The target was an Actinomycetes NAD(P)-dependent oxidoreductase of the short-chain dehydrogenase/reductase (SDR) family. Its site consisted of a strand available for backbone pairing and a largely hydrophobic surface on the neighbouring helices.

Target sequence: MSRTWLITGGSQGLGKALALAALEAGDRVVVTSRKPDALASVRSAYPQRIETVALDVTSPSQVRDVVAAAVERFGSIDVVVNNAGYATSGSIEDFHEDEFRAQVEVNLYGVVNVTRAVLPVMRHQRSGHVVQISSIGGRVGGTPGLGSVRRIMVGARV

Starting 70-residue minibinder: HDDDDEVVVIVVIFDDDDNGIKVVINIYDLKTNKPIGKVPPLDDVDDEEELEEFIEEVAAIILYIIYSSQ

Predicted structure:
């Protein structure tokens, strides 16, 4: 049976690898990115099973619209991958406060926004997988893991 | 009531520092918030050529977890 994946930040790193692997397995994928052009070759290879969408995960309304569109296009969201995020490399003494706050907003609130939008869909389906990517150092992408990512998922349930 | 919520949470943690990359994968039942599985830590990777292969290996493990939980 074919599954539908929603992958945030899927133009690079593990998110892109998951999208390609899911497509090769015969699944359907909605990939979000701030830069969807990086996925042009993937769209050409899988024109009927991938949608690529520009998304700012810090915008709850954009997230809700993308989730609704994914369900309308493919009928379900069986897997959501929270991969959008970034970390600034360098020593902490070189780290400006505004850059840190922006990083937290994308990494934390983006995960909350996406998970809050997707969980009702998965609860109605009575099934789903939430994949949370957390990364320190930034080469792989995902949310920097300073706290318990699991607790973010539980809180979003409430 | 959502008593039968069968949502699984897969937490993938990359620790990418001067010693290489380590990854830990923990699996939880969202309804109970209890651990239901863990993948042992994967090998360190110091080489950028190996990084892409390592990421693909992690992706394959995640797909296996998802496809095996039918």
């Amino acid at each position: 049976m074919s599954r539908t994946w929603l992958i945030t930040g899927g133009s690079q790193g593990l998110g892109k690898a998951l999208a390609l692997a899911a497509l090769e397995a015969g699944d359907r994928v909605v990939v979000t990115s701030r830069k969807p052009d990086a996925l042009a070759s993937v769209r050409s290879a899988y024109p009927q099973r991938i949608e690529t969408v520009a998304l700012d995960v810090t915008s709850p309304s954009q997230v809700r619209d993308v989730v609704a569109a994914a369900v309308e296009r493919f009928g379900s969201i069986d897997v959501v991958v929270n991969n959008a995020g970034y970390a600034t490399s360098g020593s902490i003494e070189d780290f400006h406060e505004d850059e840190f706050r922006a990083q937290v907003e994308v990494n934390l609130y983006g995960v909350v926004n996406v998970t809050r939008a997707v969980l009702p869909v998965m609860r109605h389906q009575r099934s789903g997988h939430v994949v949370q990517i957390s990364s320190i150092g930034g080469r792989v992408g995902g949310t920097p893991g300073l706290g318990s990512v699991r607790r973010i998922m539980v809180g979003a349930r409430v | 009531h959502d008593d039968d919520d069968e949502v699984v949470v897969i937490v993938v943690i990359f620790d990418d520092d001067d010693n290489g990359i380590k990854v830990v994968i923990n699996i939880y039942d969202l309804k109970t918030n209890k651990p239901i599985g863990k993948v042992p830590p994967l090998d360190d990777v110091d080489d950028e050529e190996e990084l892409e292969e390592f990421i693909e290996e992690v992706a394959a493990i995640i797909l296996y977890i998802i496809y095996s939980s039918q």

All structures and binding changes described here are computational predictions, not observations.

Initially, the binder's first strand paired with the target from Gly128 to Ile136, while its helix lay against target Trp5, Leu14, Leu18 and Ala21.

## Design 1

Tyr28Gln, Glu48Arg, Leu63Ile and Ile66Phe sharply decreased predicted affinity, leaving no reliable binding mode. Binder Leu63 and Ile66 had both rested against target Trp5. Altered branching or a bulky ring may have fitted poorly there.

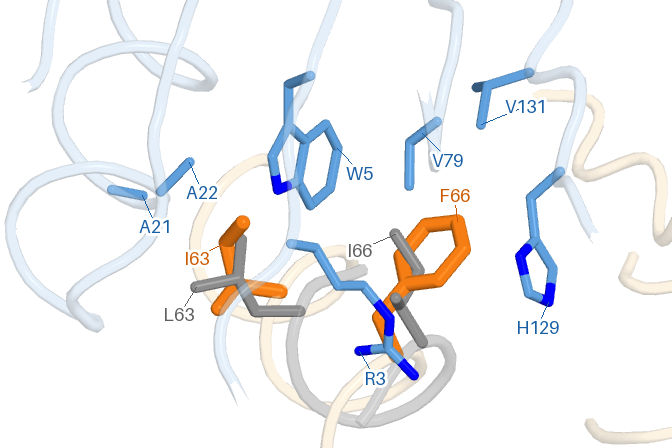
Ile66Phe and Leu63Ile near target Trp5, Ala21 and Val79, with old side chains gray, new ones orange and target residues blue. Dashes in these pictures mark polar contacts in a single prediction; some don't hold up in repeat predictions, and the text doesn't count them.

## Design 2

Predicted affinity decreased with Asp2Glu, Glu6Lys, Val58Ser and Tyr67Arg. Binder Tyr67 had packed against target Arg3 and Ala25 and hydrogen-bonded to Asp27, whereas arginine only grazed the like-charged Arg3. Serine also gave up most of valine's contact with target Leu14. Either loss could have mattered.

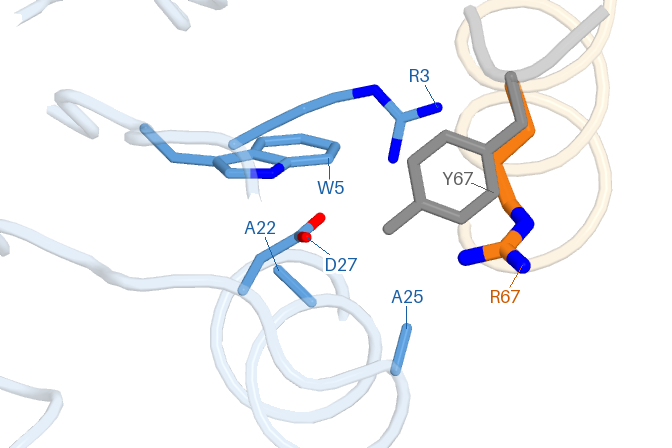
Tyr67Arg beside target Arg3, Ala25 and Asp27.

## Design 3

Val7Leu, Asp43Lys and Asp44Gly increased predicted affinity and became the running best. The longer leucine kept valine's contact with target Met122 and also reached Ser127 and Gly128. Binder positions 43 and 44 made no lasting contact, though their altered charge may have contributed.

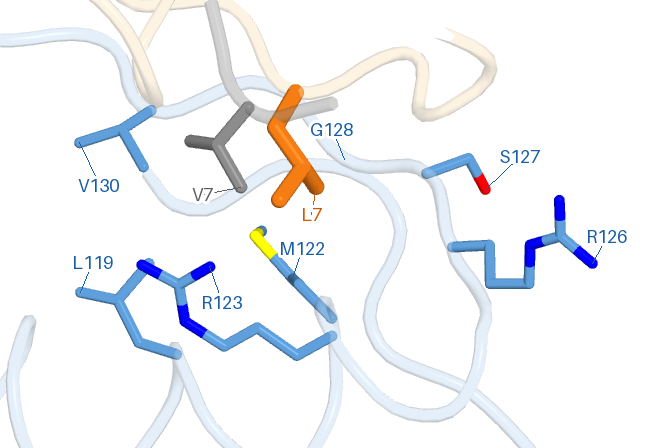
Val7Leu with target Met122, Ser127 and Gly128.

## Design 4

Val9Gly, Val12Tyr, Asp16Glu and Ala59Gly brought a large decrease in predicted affinity, with no trustworthy complex. Binder Val12 had touched target Ile133, and binder Ala59 had met target Ala17 and Leu18. Tyrosine might have crowded the interface, while glycines can destabilize both strands and helices.

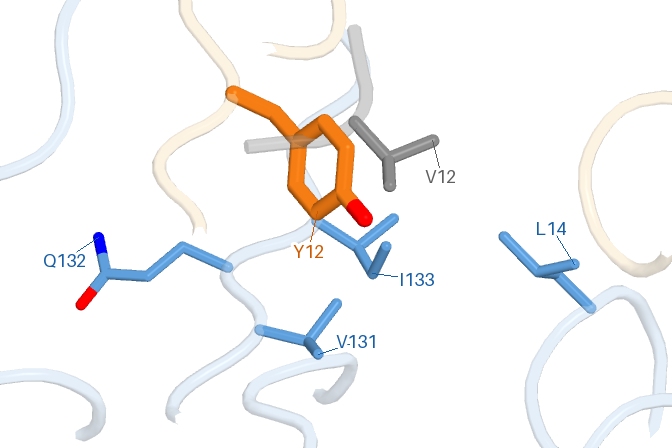
Val12Tyr near target Leu14 and Ile133.

## Design 5

With Val11Asn, Phe14Ile and Asp16Val, predicted affinity was essentially unchanged, so the running best stayed. Isoleucine traded the ring's contacts with target Leu14 and Ile133 for Ser135. Its backbone still paired with target Ser134 and Ile136, which perhaps explains the tolerance.

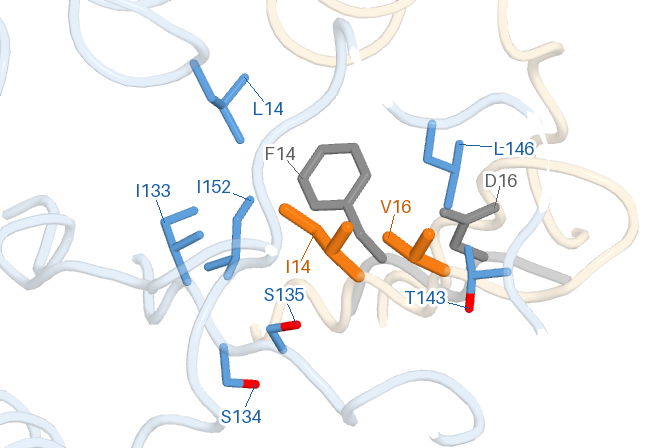
Phe14Ile and Asp16Val with target Leu14, Ile133 and Ser135.

## Design 6

Predicted affinity decreased steeply after Ile10Trp, Ala59Phe and Ile62Met, and the binder could not be placed reliably. Both isoleucines had packed against target Val131, with the alanine against Ala17 and Leu18. This layer probably lacked room for large aromatic rings.

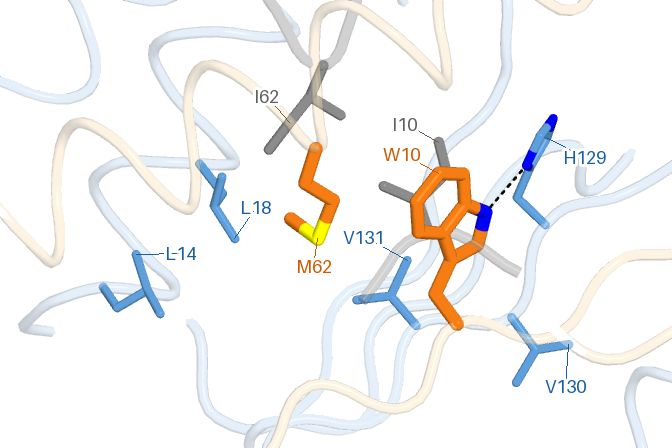
Ile10Trp and Ile62Met near target Leu18, His129 and Val131.

## Design 7

Leu7Phe, Leu51Pro and Leu63Met decreased predicted affinity. Phenylalanine newly reached target Arg123 and Arg126, and methionine added Leu18 and Ala22, so the contacts offer little explanation. Proline, which lacks a backbone hydrogen-bond donor, may have disturbed the binder's helix.

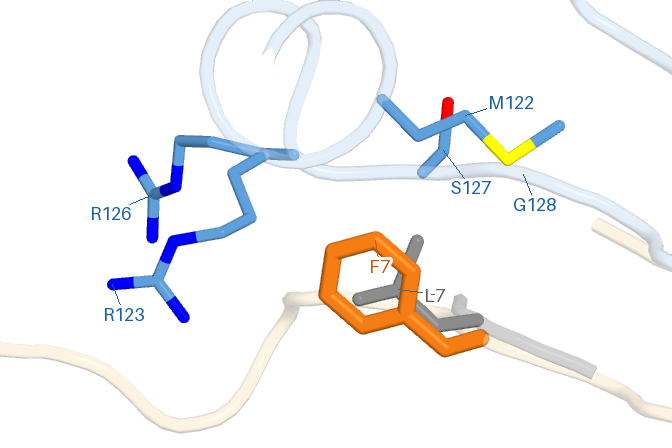
Leu7Phe beside target Met122, Arg123 and Arg126.

## Design 8

Leu7Val, Val9Ala, Leu30Phe and Ile55Leu left predicted affinity about level and were not kept. Phenylalanine turned a glancing contact with target Leu119 into packing that extended to Thr115, Val130 and Val158. Losses may have offset this: binder residue 7 kept only target Met122, and residue 55 moved from target Leu14 to Gly13.

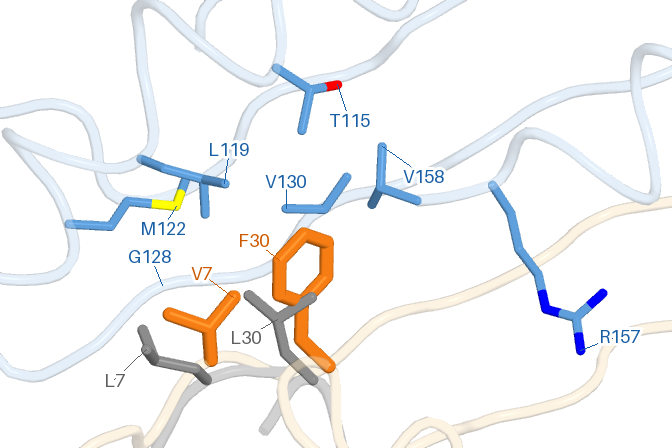
Leu7Val and Leu30Phe with target Thr115, Leu119 and Met122.

## Design 9

A large decrease in predicted affinity followed Asp5Val, Leu51Met, Ile62Thr and Ile66Gln, and the binding geometry was uncertain. Binder Asp5 had formed a salt bridge with target Arg126, which valine cannot do. The isoleucines had covered target Trp5, Leu18, Val79 and Val131, a greasy patch probably ill suited to polar replacements.

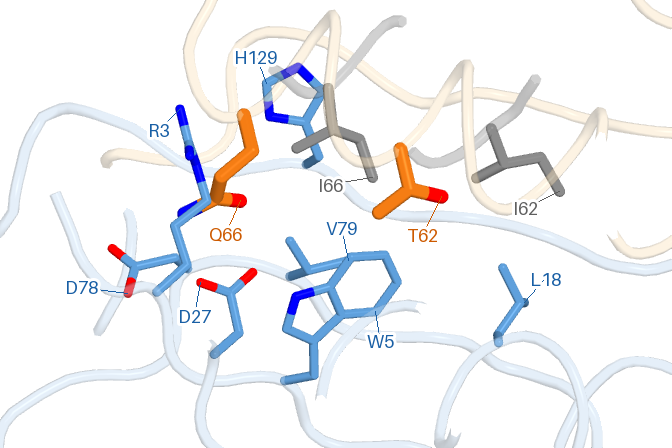
Ile66Gln and Ile62Thr, overlaid on the earlier design's pose, near target Trp5, Leu18 and Val79.

## Design 10

Asp16Met, Val58Phe and Leu63Val decreased predicted affinity. Binder residue 63 retained its partners, but phenylalanine lost Val58's contact with target Leu14, and binder Ile62 came off target Val131. The ring may have been too large to let the helix settle.

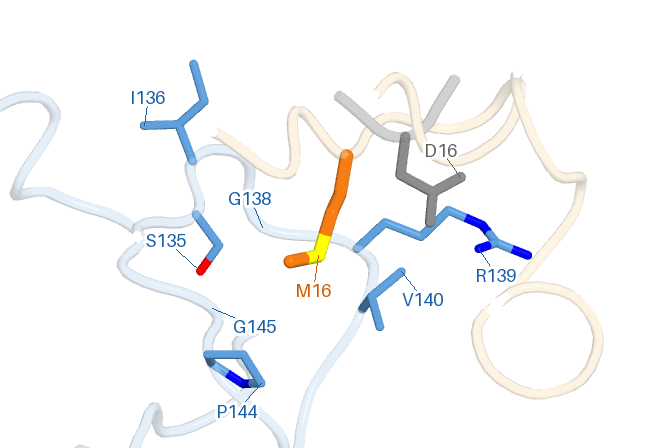
Asp16Met near target Ile136, Arg139 and Val140.

## Design 11

Predicted affinity decreased with Leu7Val, Ile10Lys and Tyr67Asn. The binder shifted, and lysine lost Ile10's packing against target His129 and Val131, along with its backbone bonds. Charge was probably unwelcome in that hydrophobic position. Asparagine replaced tyrosine's broader contacts with a hydrogen bond to target Arg3.

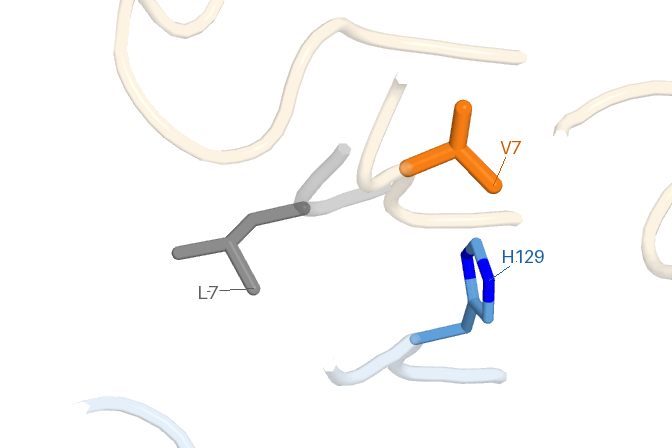
Leu7Val near target His129, with the old binder overlaid on the new pose.

## Design 12

Asp4Pro, Ile10Arg, Asp16Gly and Glu48Arg greatly decreased predicted affinity. The binder moved again, and its Arg10 kept none of isoleucine's packing or strand pairing. As with lysine, this suggested a need for a nonpolar residue, although neither change was tested alone.

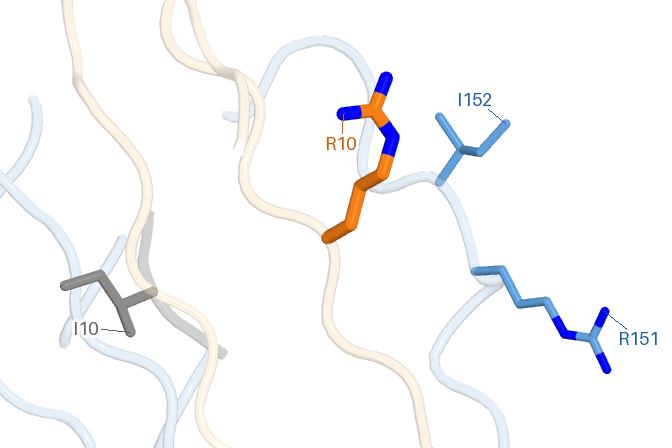
Ile10Arg with target Arg151 and Ile152, the old binder superimposed on the new pose.

## Design 13

Predicted affinity held roughly steady with Leu7Ile, Asp17Ser and Leu63Val, which were not carried forward. Isoleucine kept target Met122 while exchanging Ser127 and Gly128 for Leu119 and Arg123. Valine retained target Trp5 but lost Ala21, and serine only brushed Arg139, apparently at little net cost.

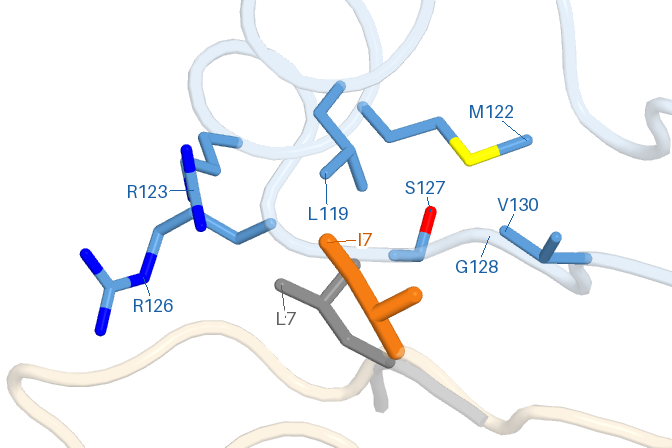
Leu7Ile beside target Leu119, Met122 and Arg123.

## Design 14

Phe14Leu, Leu51Met and Val58Gln produced a large decrease in predicted affinity. Binder residue 14 lost target Leu14 and Ile133, while polar glutamine scarcely reached that same leucine. Since Design 5 had tolerated losing the ring, the glutamine or the combined loss of hydrophobic cover seemed the likelier cause.

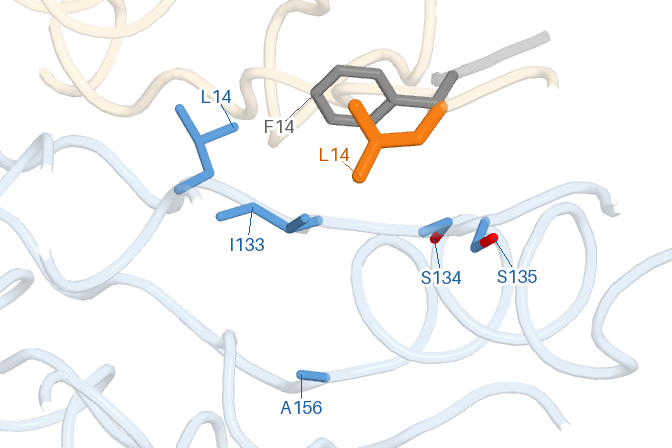
Phe14Leu with target Leu14, Ile133 and Ser135.

## Design 15

Leu7Ile, Asp16Glu, Lys38Val and Asp47Thr made no appreciable difference to predicted affinity, and the running best stood. Isoleucine again met target Leu119, Met122 and Arg123. Glutamate replaced a backbone bond to target Arg139 with a salt bridge, while binder Glu6 lost contacts, possibly an even trade.

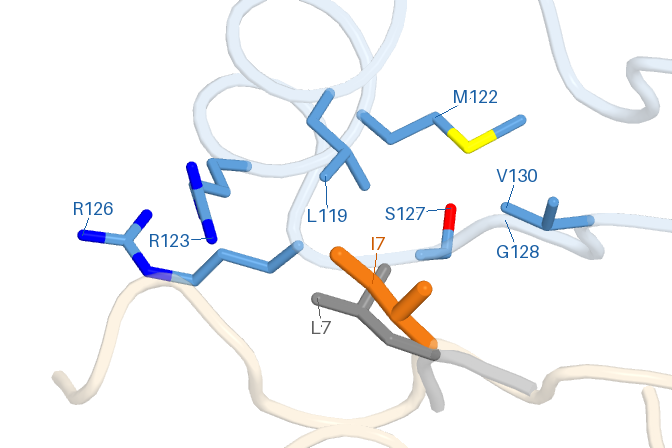
Leu7Ile among target Leu119, Met122 and Ser127.

## Design 16

Predicted affinity increased with Glu6Gly, Val11Tyr, Pro41Glu and Asp46Lys, making this the running best. Tyrosine lay against target Gln132, which valine had only skimmed, plausibly because a ring offers a broader surface. Glycine kept the backbone bond to target Gly128, and binder Asp4 gained a salt bridge to target Arg123. No single change could be credited.

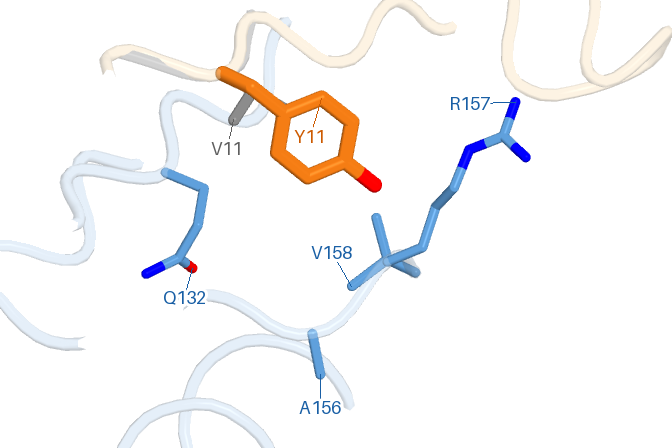
Val11Tyr near target Gln132 and Arg157.

## Design 17

His1Glu, Val12Ala and Ile13Met decreased predicted affinity. The binder shifted, glutamate lost histidine's contact with target Arg123, and binder residue 13 moved from target Ile136 to Ser134. Alanine preserved the backbone bonds but no longer reached target Ile133, suggesting that side-chain packing mattered alongside pairing.

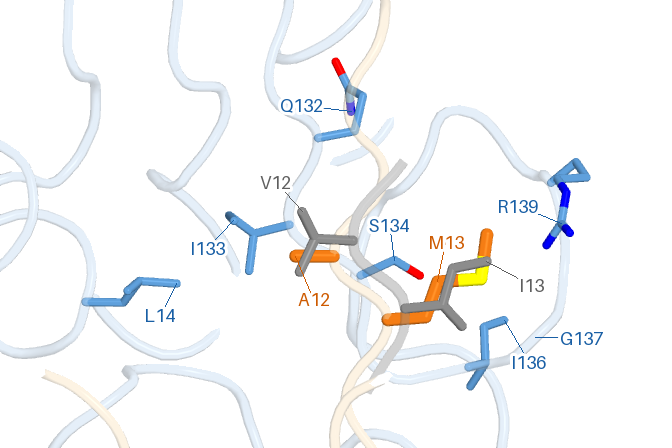
Val12Ala and Ile13Met with target Ile133, Ser134 and Ile136.

## What the predictions favor

Design 16 was the best overall, carrying Val7Leu, Asp43Lys and Asp44Gly along with Glu6Gly, Val11Tyr, Pro41Glu and Asp46Lys.

Final sequence: HDDDDGLVVIYVIFDDDDNGIKVVINIYDLKTNKPIGKVPELKGVKDEEELEEFIEEVAAIILYIIYSSQ

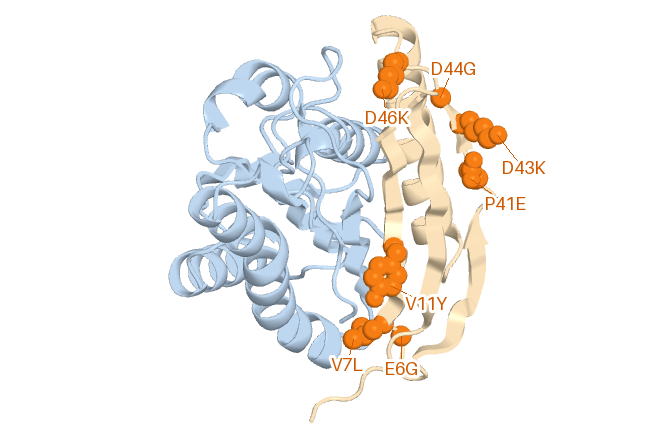
The final complex, with the target pale blue, the binder pale orange and side chains that differ from the start as orange spheres.

The predictions favor a binder strand whose Val8, Ile10, Val12 and Phe14 pair with target Gly128 through Ile136, with medium-sized, branched hydrophobic side chains at 10 and 12. Beside it, they favor a helix that covers the target's nonpolar patch with a small Ala59 and aliphatic Ile55, Val58, Ile62, Leu63 and Ile66, followed by Tyr67, which both packs and hydrogen-bonds. Binder Leu7 and Tyr11 accompanied the gains, while positions 7 and 16 tolerated some variety.

Because changes always came in groups, the cautions are inferences. The predictions argue against charge at binder position 10, large rings at 10, 12, 58, 59 or 66, trimming residue 12 to alanine, polar residues at 58, 62 or 66, losing Tyr67, and proline or glycine within the helix.